The target was a gamma-glutamylcyclotransferase family protein from unclassified Planctomycetaceae.

Target sequence: MTDVESIFVYGSLRTGMPQHSLLAGARFLGETLTLAEFTLFDTGEWPAAITGGKTAITGEVYAVPKDRLVEIDRYERHPSFFRRTQVMLADRRSAWMWIYVAQIQPHWRSLDCGCWQMT

Starting minibinder sequence: MEKTKTLSGKTFKFTFYNIESEEEADRLLEEVEKEYEKNKEKMKDKKNAFVGEVKLEDETFRVFHSYRPNGSAKLVVVSKERGAAVLALEQ

Here is the predicted structure of the unmutated complex.
């Protein structure tokens, strides 16, 4: 009925990160993990999660109205830079996640821990 | 399944995924605690650290530590075979 969508954020939108204000007013639904089917890169400035791999990515789940999805899509440059994709989380919830789909750079480090931090 | 345990004076809430037996969760928690205590100096000045591997019967789990933006601690435990197994958050 009311179309509140669950999103999973693992980078600059998380609590305490520079772009968290984009989630102002959204209801926090907890911290959790994805399934272990990703690769997480540290680009030096932001994280890039891609499908394919064995990493479970740590992140935060929020409930947002659909018009907020559009705003986040714009920030993430969906669909050509990050692509909003429905994923299953380790706690069996489904959520939208912005997965990196542009060119991967050879110097990026993978984060086997699944946890991205600034600096 | 959730459990609370204090490790080195920090209270963590452990959430277990894909682990359905309380006995298995308790055994895993004991092994994670031992590995955490053994390797806590590795975590001291690092934002992210690989704490170590723990074995439970024939299964190997990798344990990672990080600090959340508010300064509290987090542990992530993954299995090579089953994927995400534990998220532990300092209370």

Every structure and binding outcome described here was predicted by computation, and none was measured.

The first mutant carried Y17F, in strand 2 of the binder, and its predicted binding was far stronger than that of the starting design. With Tyr17 the binder could not be placed reliably on the target, whereas Phe17 lay against target Leu33, Ala90 and Asp91. The replacement removed only a hydroxyl group, which was probably costly to bury beside these largely nonpolar neighbours. This mutant became the baseline.

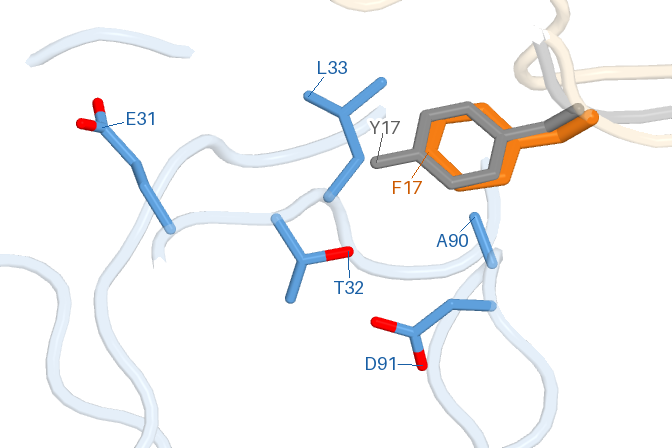
Binder replacement Y17F, with the old side chain in gray, the new one in orange, and target Glu31, Thr32, Leu33, Ala90 and Asp91 in blue. The close-ups each come from a single predicted structure, whose polar contacts are dashed; a bond that most other predictions lack is treated as absent in the text.

A84H/L87W, in strand 6, was strongly disfavored by the calculation. In the baseline, binder Ala84 rested on target Leu33, and binder Leu87 on Thr32 and Leu33; the mutant had no well-defined binding mode. Two bulky rings may have crowded this closely fitted patch, although their effects could not be separated.

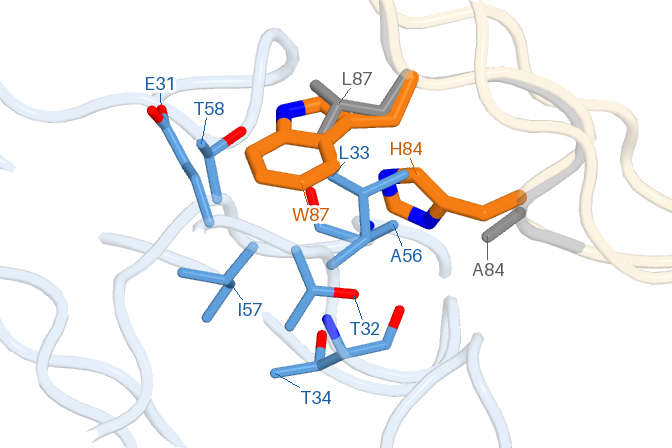
A84H/L87W laid onto the baseline pose, near target Thr32, Leu33, Thr34 and Ala56.

R62F/L89M was predicted to destabilize the complex greatly. Binder Arg62, in strand 4, had grazed target Asp112, and Phe62 found no lasting partner. In strand 6, Met89 lay against target Glu31 just as Leu89 had. Binder Lys74 also ceased to sit near the similarly charged target Arg14. These modest changes did not explain so large a loss.

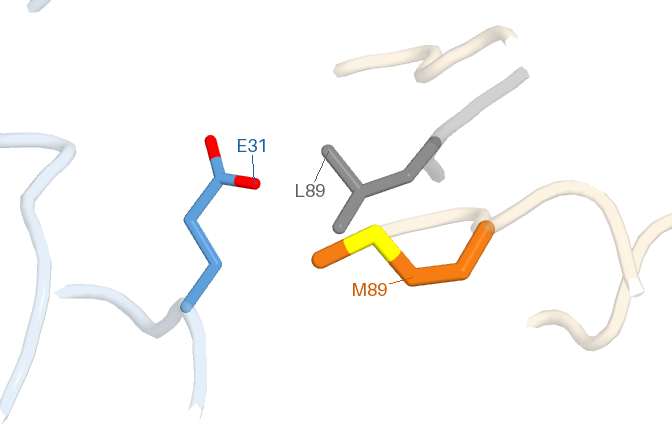
Binder replacement L89M beside target Glu31.

With F64Y/V86A, predicted binding was weaker. The aromatic ring at binder position 64, in strand 4, stayed against target Asp112 and Cys113, and position 86, in strand 6, kept only a glancing contact with target Leu33. The added hydroxyl or the smaller strand residue might have carried a cost, but the contacts did not show which. Neither replacement was kept.

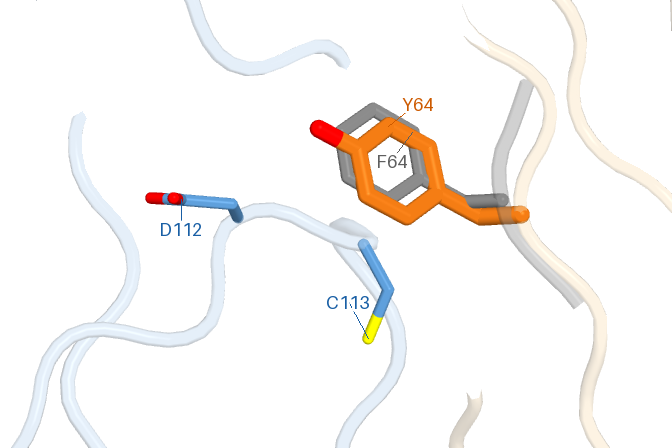
Binder replacement F64Y beside target Asp112 and Cys113.

By the model, the F64M/V76F mutant was much less likely to bind. Binder Met64 retained target Cys113 but gave up Asp112. In strand 5, Val76 had met only target Leu33, while Phe76 also reached Thr58, Cys113 and Cys115. Meanwhile binder Lys74 lost its packing against Thr58, and binder Leu87 left Leu33 and touched Glu31. The larger ring appeared to win its contacts at its neighbours' expense, though the methionine may also have contributed.

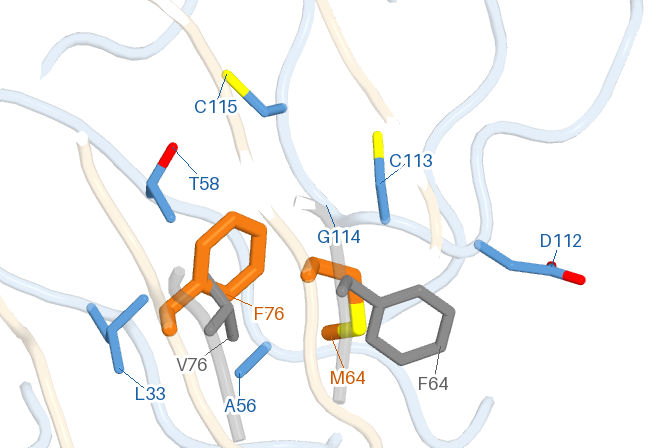
V76F and F64M with target Leu33, Thr58, Asp112, Cys113 and Cys115.

The calculation heavily disfavored N48I/R68F. Binder Asn48, in strand 3, had rested against target Cys113 and hydrogen-bonded to Gln117, and binder Arg68, in strand 4, had formed a salt bridge with target Glu31. Isoleucine and phenylalanine side chains can supply neither polar interaction, which plausibly explained why no dependable complex emerged.

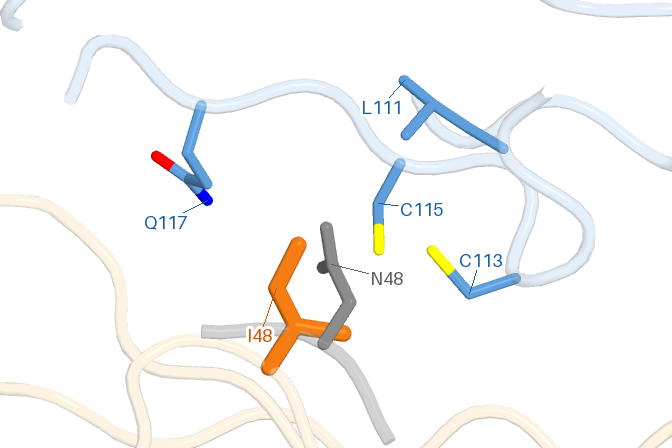
Binder replacement N48I among target Leu111, Cys113, Cys115 and Gln117.

F17Y/A84L made predicted binding much weaker. Binder Phe17 and Ala84 had both bordered target Leu33, and after their replacement the binder's position became uncertain. The return of the starting tyrosine could have been sufficient, so this mutant said little about whether position 84 tolerated leucine.

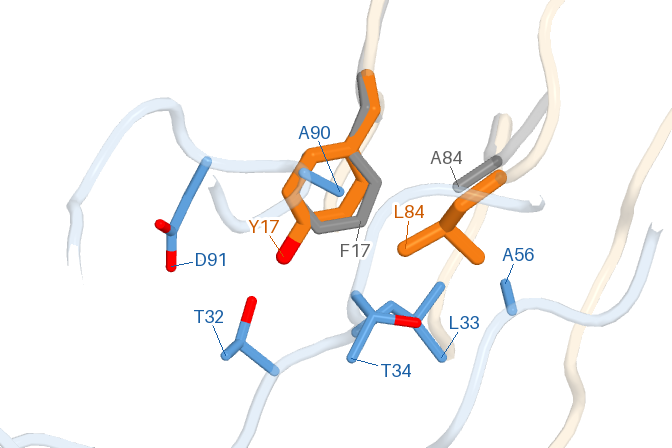
A84L and F17Y superimposed on the baseline pose, with target Leu33, Ala56, Ala90 and Asp91.

Two replacements in strand 4, R62D/S66D, were predicted to destabilize the complex severely. Binder Arg62 had lain at the edge of target Asp112, and binder Ser66 against target Cys115; the mutant could not be placed with confidence. Asp62 may have been repelled by the target's aspartate, and Asp66 may have brought a charge into a site with too little water around it.

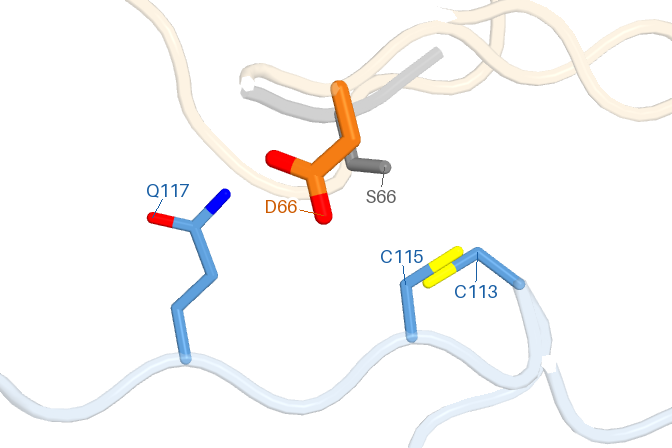
Binder replacement S66D near target Cys113, Cys115 and Gln117.

The single replacement N48L left the binder far less likely to bind, by the model. Where binder Asn48 had engaged target Cys113 and Gln117, leucine gave no settled arrangement of the two chains. Leucine is close to asparagine in size but lacks its amide, so the result pointed to the hydrogen bond with Gln117 as an important anchor. The baseline still carried Y17F alone.

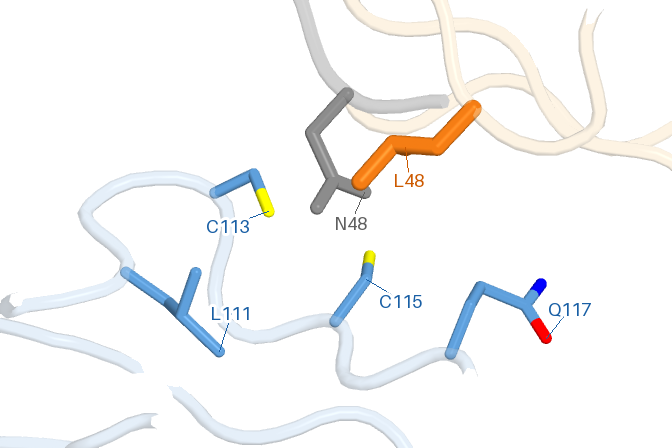
Binder replacement N48L with target Leu111, Cys113, Cys115 and Gln117.

M43I/K74E was strongly favored by the calculation. Binder position 43, in helix 1, had no persistent target contact before or after. In strand 5, Lys74 had formed a salt bridge with target Glu31 but lay near the positive Arg14. Glu74 kept the packing against target Thr58 and Cys115 and added a hydrogen bond to Thr58, although it now faced a like charge in Glu31. Binder Pro69, in a loop, came to rest on target Arg14 and Met17, while binder Ala84 left Leu33. The new hydrogen bond and loop contacts may have outweighed the lost salt bridge, but an indirect contribution from Ile43 could not be excluded. Both replacements entered the baseline.

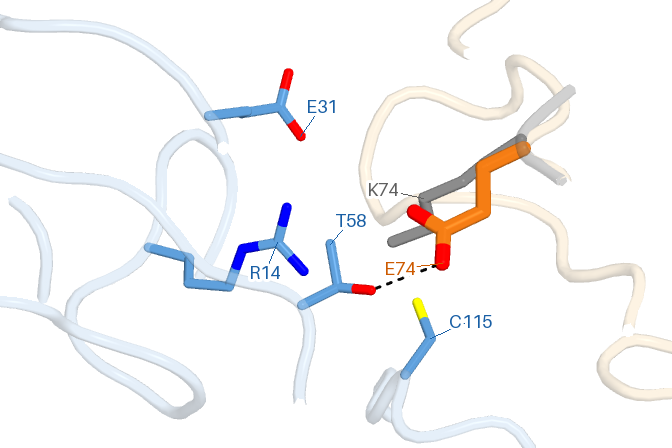
Binder replacement K74E with target Arg14, Glu31, Thr58 and Cys115.

Against this baseline, E33A/F50K gave far weaker predicted binding. Neither binder position, 33 in helix 1 or 50 in strand 3, held a consistent target contact in either design. Elsewhere, binder Pro69 lost target Arg14, binder Glu74 was no longer close to Glu31, and binder Ala84 regained Leu33. The effect was presumably indirect, perhaps through disturbance of the binder's own fold.

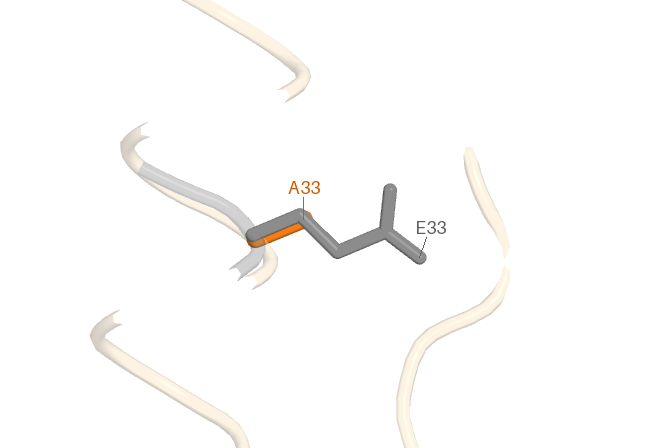
Binder replacement E33A, with no target residue near enough to be drawn.

F17Y/K47L was predicted to be strongly destabilizing to the complex. Binder Lys47, in a loop, had hydrogen-bonded through its backbone to target Gln117 and had also bonded to the backbone of Met118. The mutant yielded no trustworthy placement. Because it also restored the hydroxyl at binder position 17, beside target Leu33, the cost of Leu47 itself remained unknown.

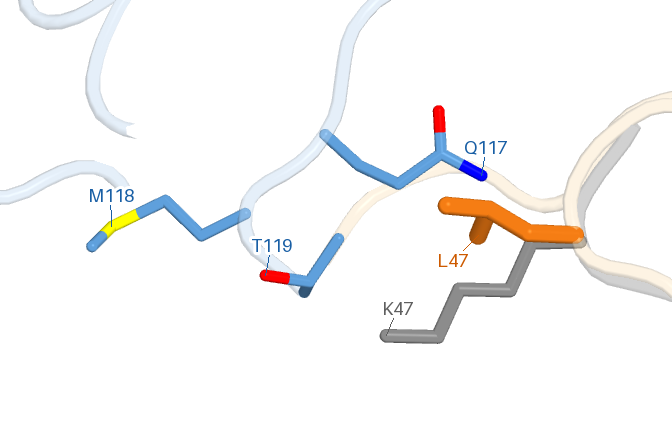
K47L laid onto the baseline pose, beside target Gln117, Met118 and Thr119.

With A73P/V78T, both in strand 5, predicted binding was stronger. Binder position 73 made no sustained target contact as either residue, and Thr78 brushed target Ala56 as Val78 had. The differences lay elsewhere: binder Ser66 moved from target Cys115 to Cys113, and binder Ala84 returned to Leu33. Proline restricts the backbone, and threonine keeps valine's branched shape while adding polarity, so either might have adjusted how the sheet sat. The pair was carried forward into the baseline.

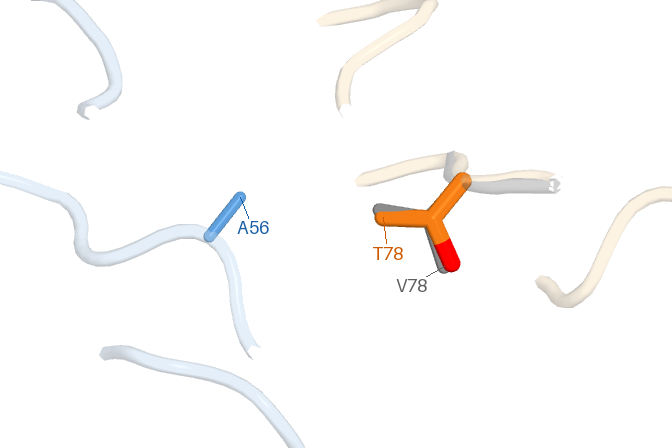
Binder replacement V78T beside target Ala56.

F64Y, tried alone, left predicted binding essentially unchanged. Binder Tyr64 covered target Asp112 and Cys113 as phenylalanine had, so this site, unlike position 17, seemed to accommodate a hydroxyl. This cast suspicion on V86A in the earlier F64Y/V86A mutant, although the baseline had changed in between. Phe64 was retained.

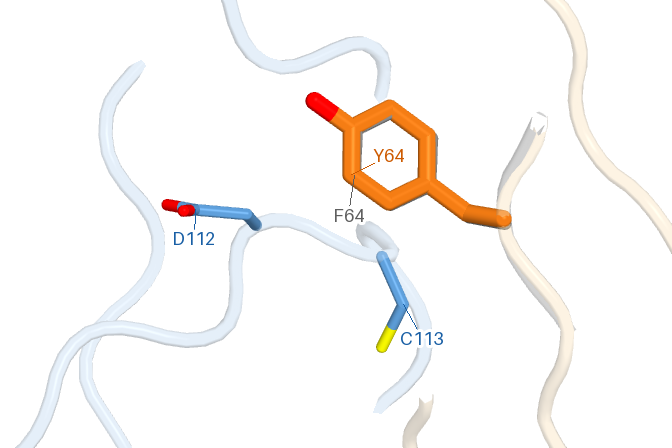
Binder replacement F64Y with target Asp112 and Cys113.

The model rated N48L/R68K much less likely to bind. The baseline had linked binder Asn48 to target Cys113 and Gln117, and binder Arg68 to Glu31, whereas the mutant had no reliable docking geometry. Lysine preserved the positive charge, but N48L had already been damaging alone, so the adequacy of Lys68 could not be judged.

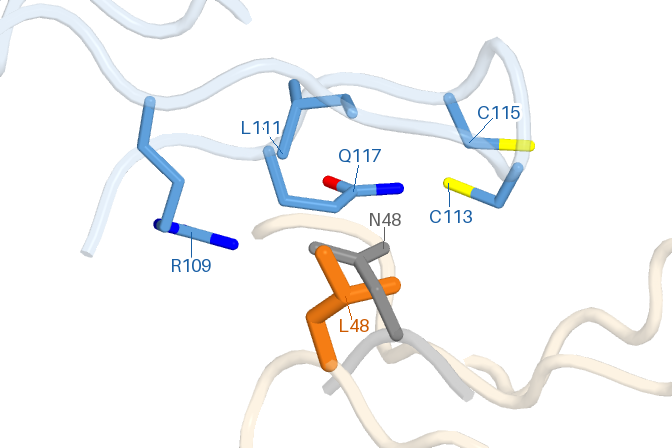
Binder replacement N48L near target Arg109, Leu111, Cys113, Cys115 and Gln117.

R68M on its own was sharply disfavored by the calculation. Methionine offered a long, flexible side chain without the charge that had paired binder Arg68 with target Glu31, and the binder lost its defined position. The salt bridge therefore appeared central, perhaps also because Arg68 offset the repulsion between binder Glu74 and the same target glutamate.

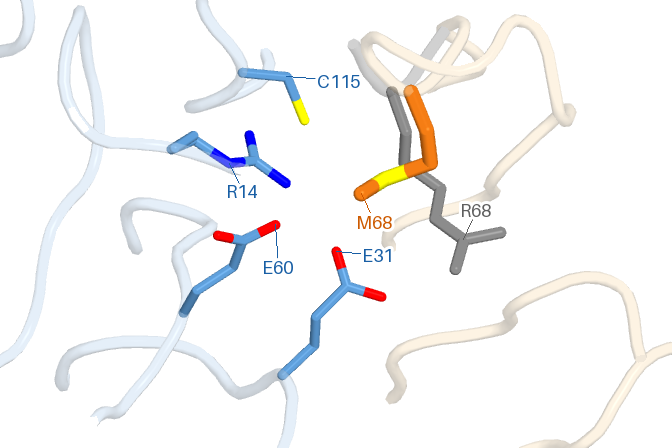
Binder replacement R68M with target Arg14, Glu31, Glu60 and Cys115.

For K47H/E74R, predicted binding was far weaker. Binder His47 leaned on target Gln117 without the backbone hydrogen bond made by Lys47. Binder Arg74 formed a salt bridge with target Glu31 and still touched Thr58, but lacked the hydrogen bond to Thr58 and the contact with Cys115. Binder Asn48 switched its hydrogen bond from Gln117 to the backbone of Cys115, binder Ser66 lost Cys113, and binder Pro69 exchanged Arg14 for Thr15. An attractive charge pair apparently could not compensate for this rearrangement, whichever replacement caused it.

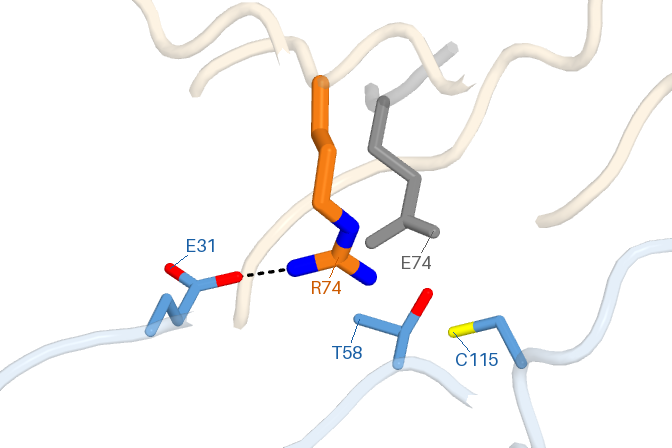
Binder replacement E74R with target Glu31, Thr58 and Cys115.

L87R was predicted to destabilize the complex by a wide margin. Binder Leu87 had nestled against target Thr32 and Leu33, and with arginine there no convincing interface was found. A long, charged side chain was probably ill suited to covering the target's leucine.

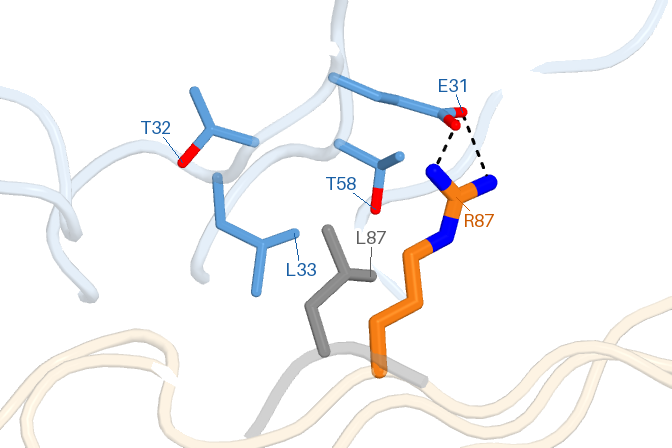
Binder replacement L87R near target Glu31, Thr32, Leu33 and Thr58.

The best design overall was thus Y17F/M43I/A73P/K74E/V78T. Its interface was modelled with confidence, and its predicted binding was far stronger than that of the starting design.

Final sequence: MEKTKTLSGKTFKFTFFNIESEEEADRLLEEVEKEYEKNKEKIKDKKNAFVGEVKLEDETFRVFHSYRPNGSPELVVTSKERGAAVLALEQ

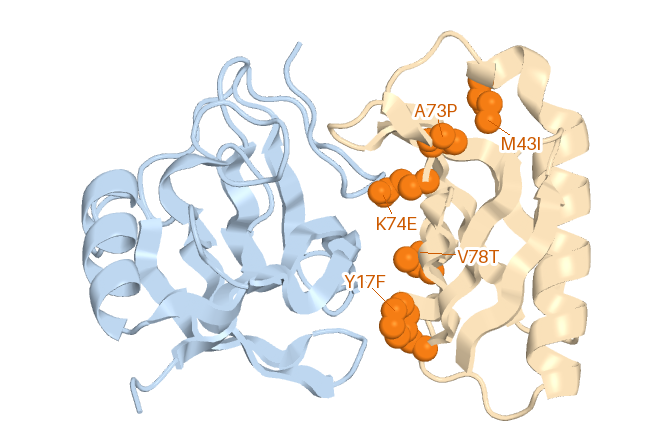
The whole final complex, with the target in pale blue, the binder in pale orange and the side chains that differ from the start as orange spheres.

Taken together, the predictions favored a binder that surrounded target Leu33 with closely fitting nonpolar side chains: Phe17, Val76, Ala84 and Leu87. Phenylalanine in place of tyrosine at position 17 was the only gain traced to a single replacement. Binder Leu89 lay against target Glu31 and binder Pro69 against Arg14 and Met17, while either phenylalanine or tyrosine at position 64 served over target Asp112 and Cys113.

The predictions also favored specific polar partners, most clearly the amide of binder Asn48 for target Gln117 and the positive charge of binder Arg68 for target Glu31. The backbones of binder Lys47 and Tyr67 made further hydrogen bonds to Gln117. At binder position 74, designs with a glutamate bonded to target Thr58 were preferred to those with lysine or arginine, although each comparison included a second replacement.

What the calculation disfavored most directly was a hydroxyl on the ring at binder position 17, a nonpolar substitute at 48 or 68, and arginine at 87. Evidence from paired replacements, and therefore less certain, also argued against larger side chains at 76, 84 and 87, aspartates at 62 and 66, and the assumption that binder residues away from the interface, such as Glu33 and Phe50, could be changed freely.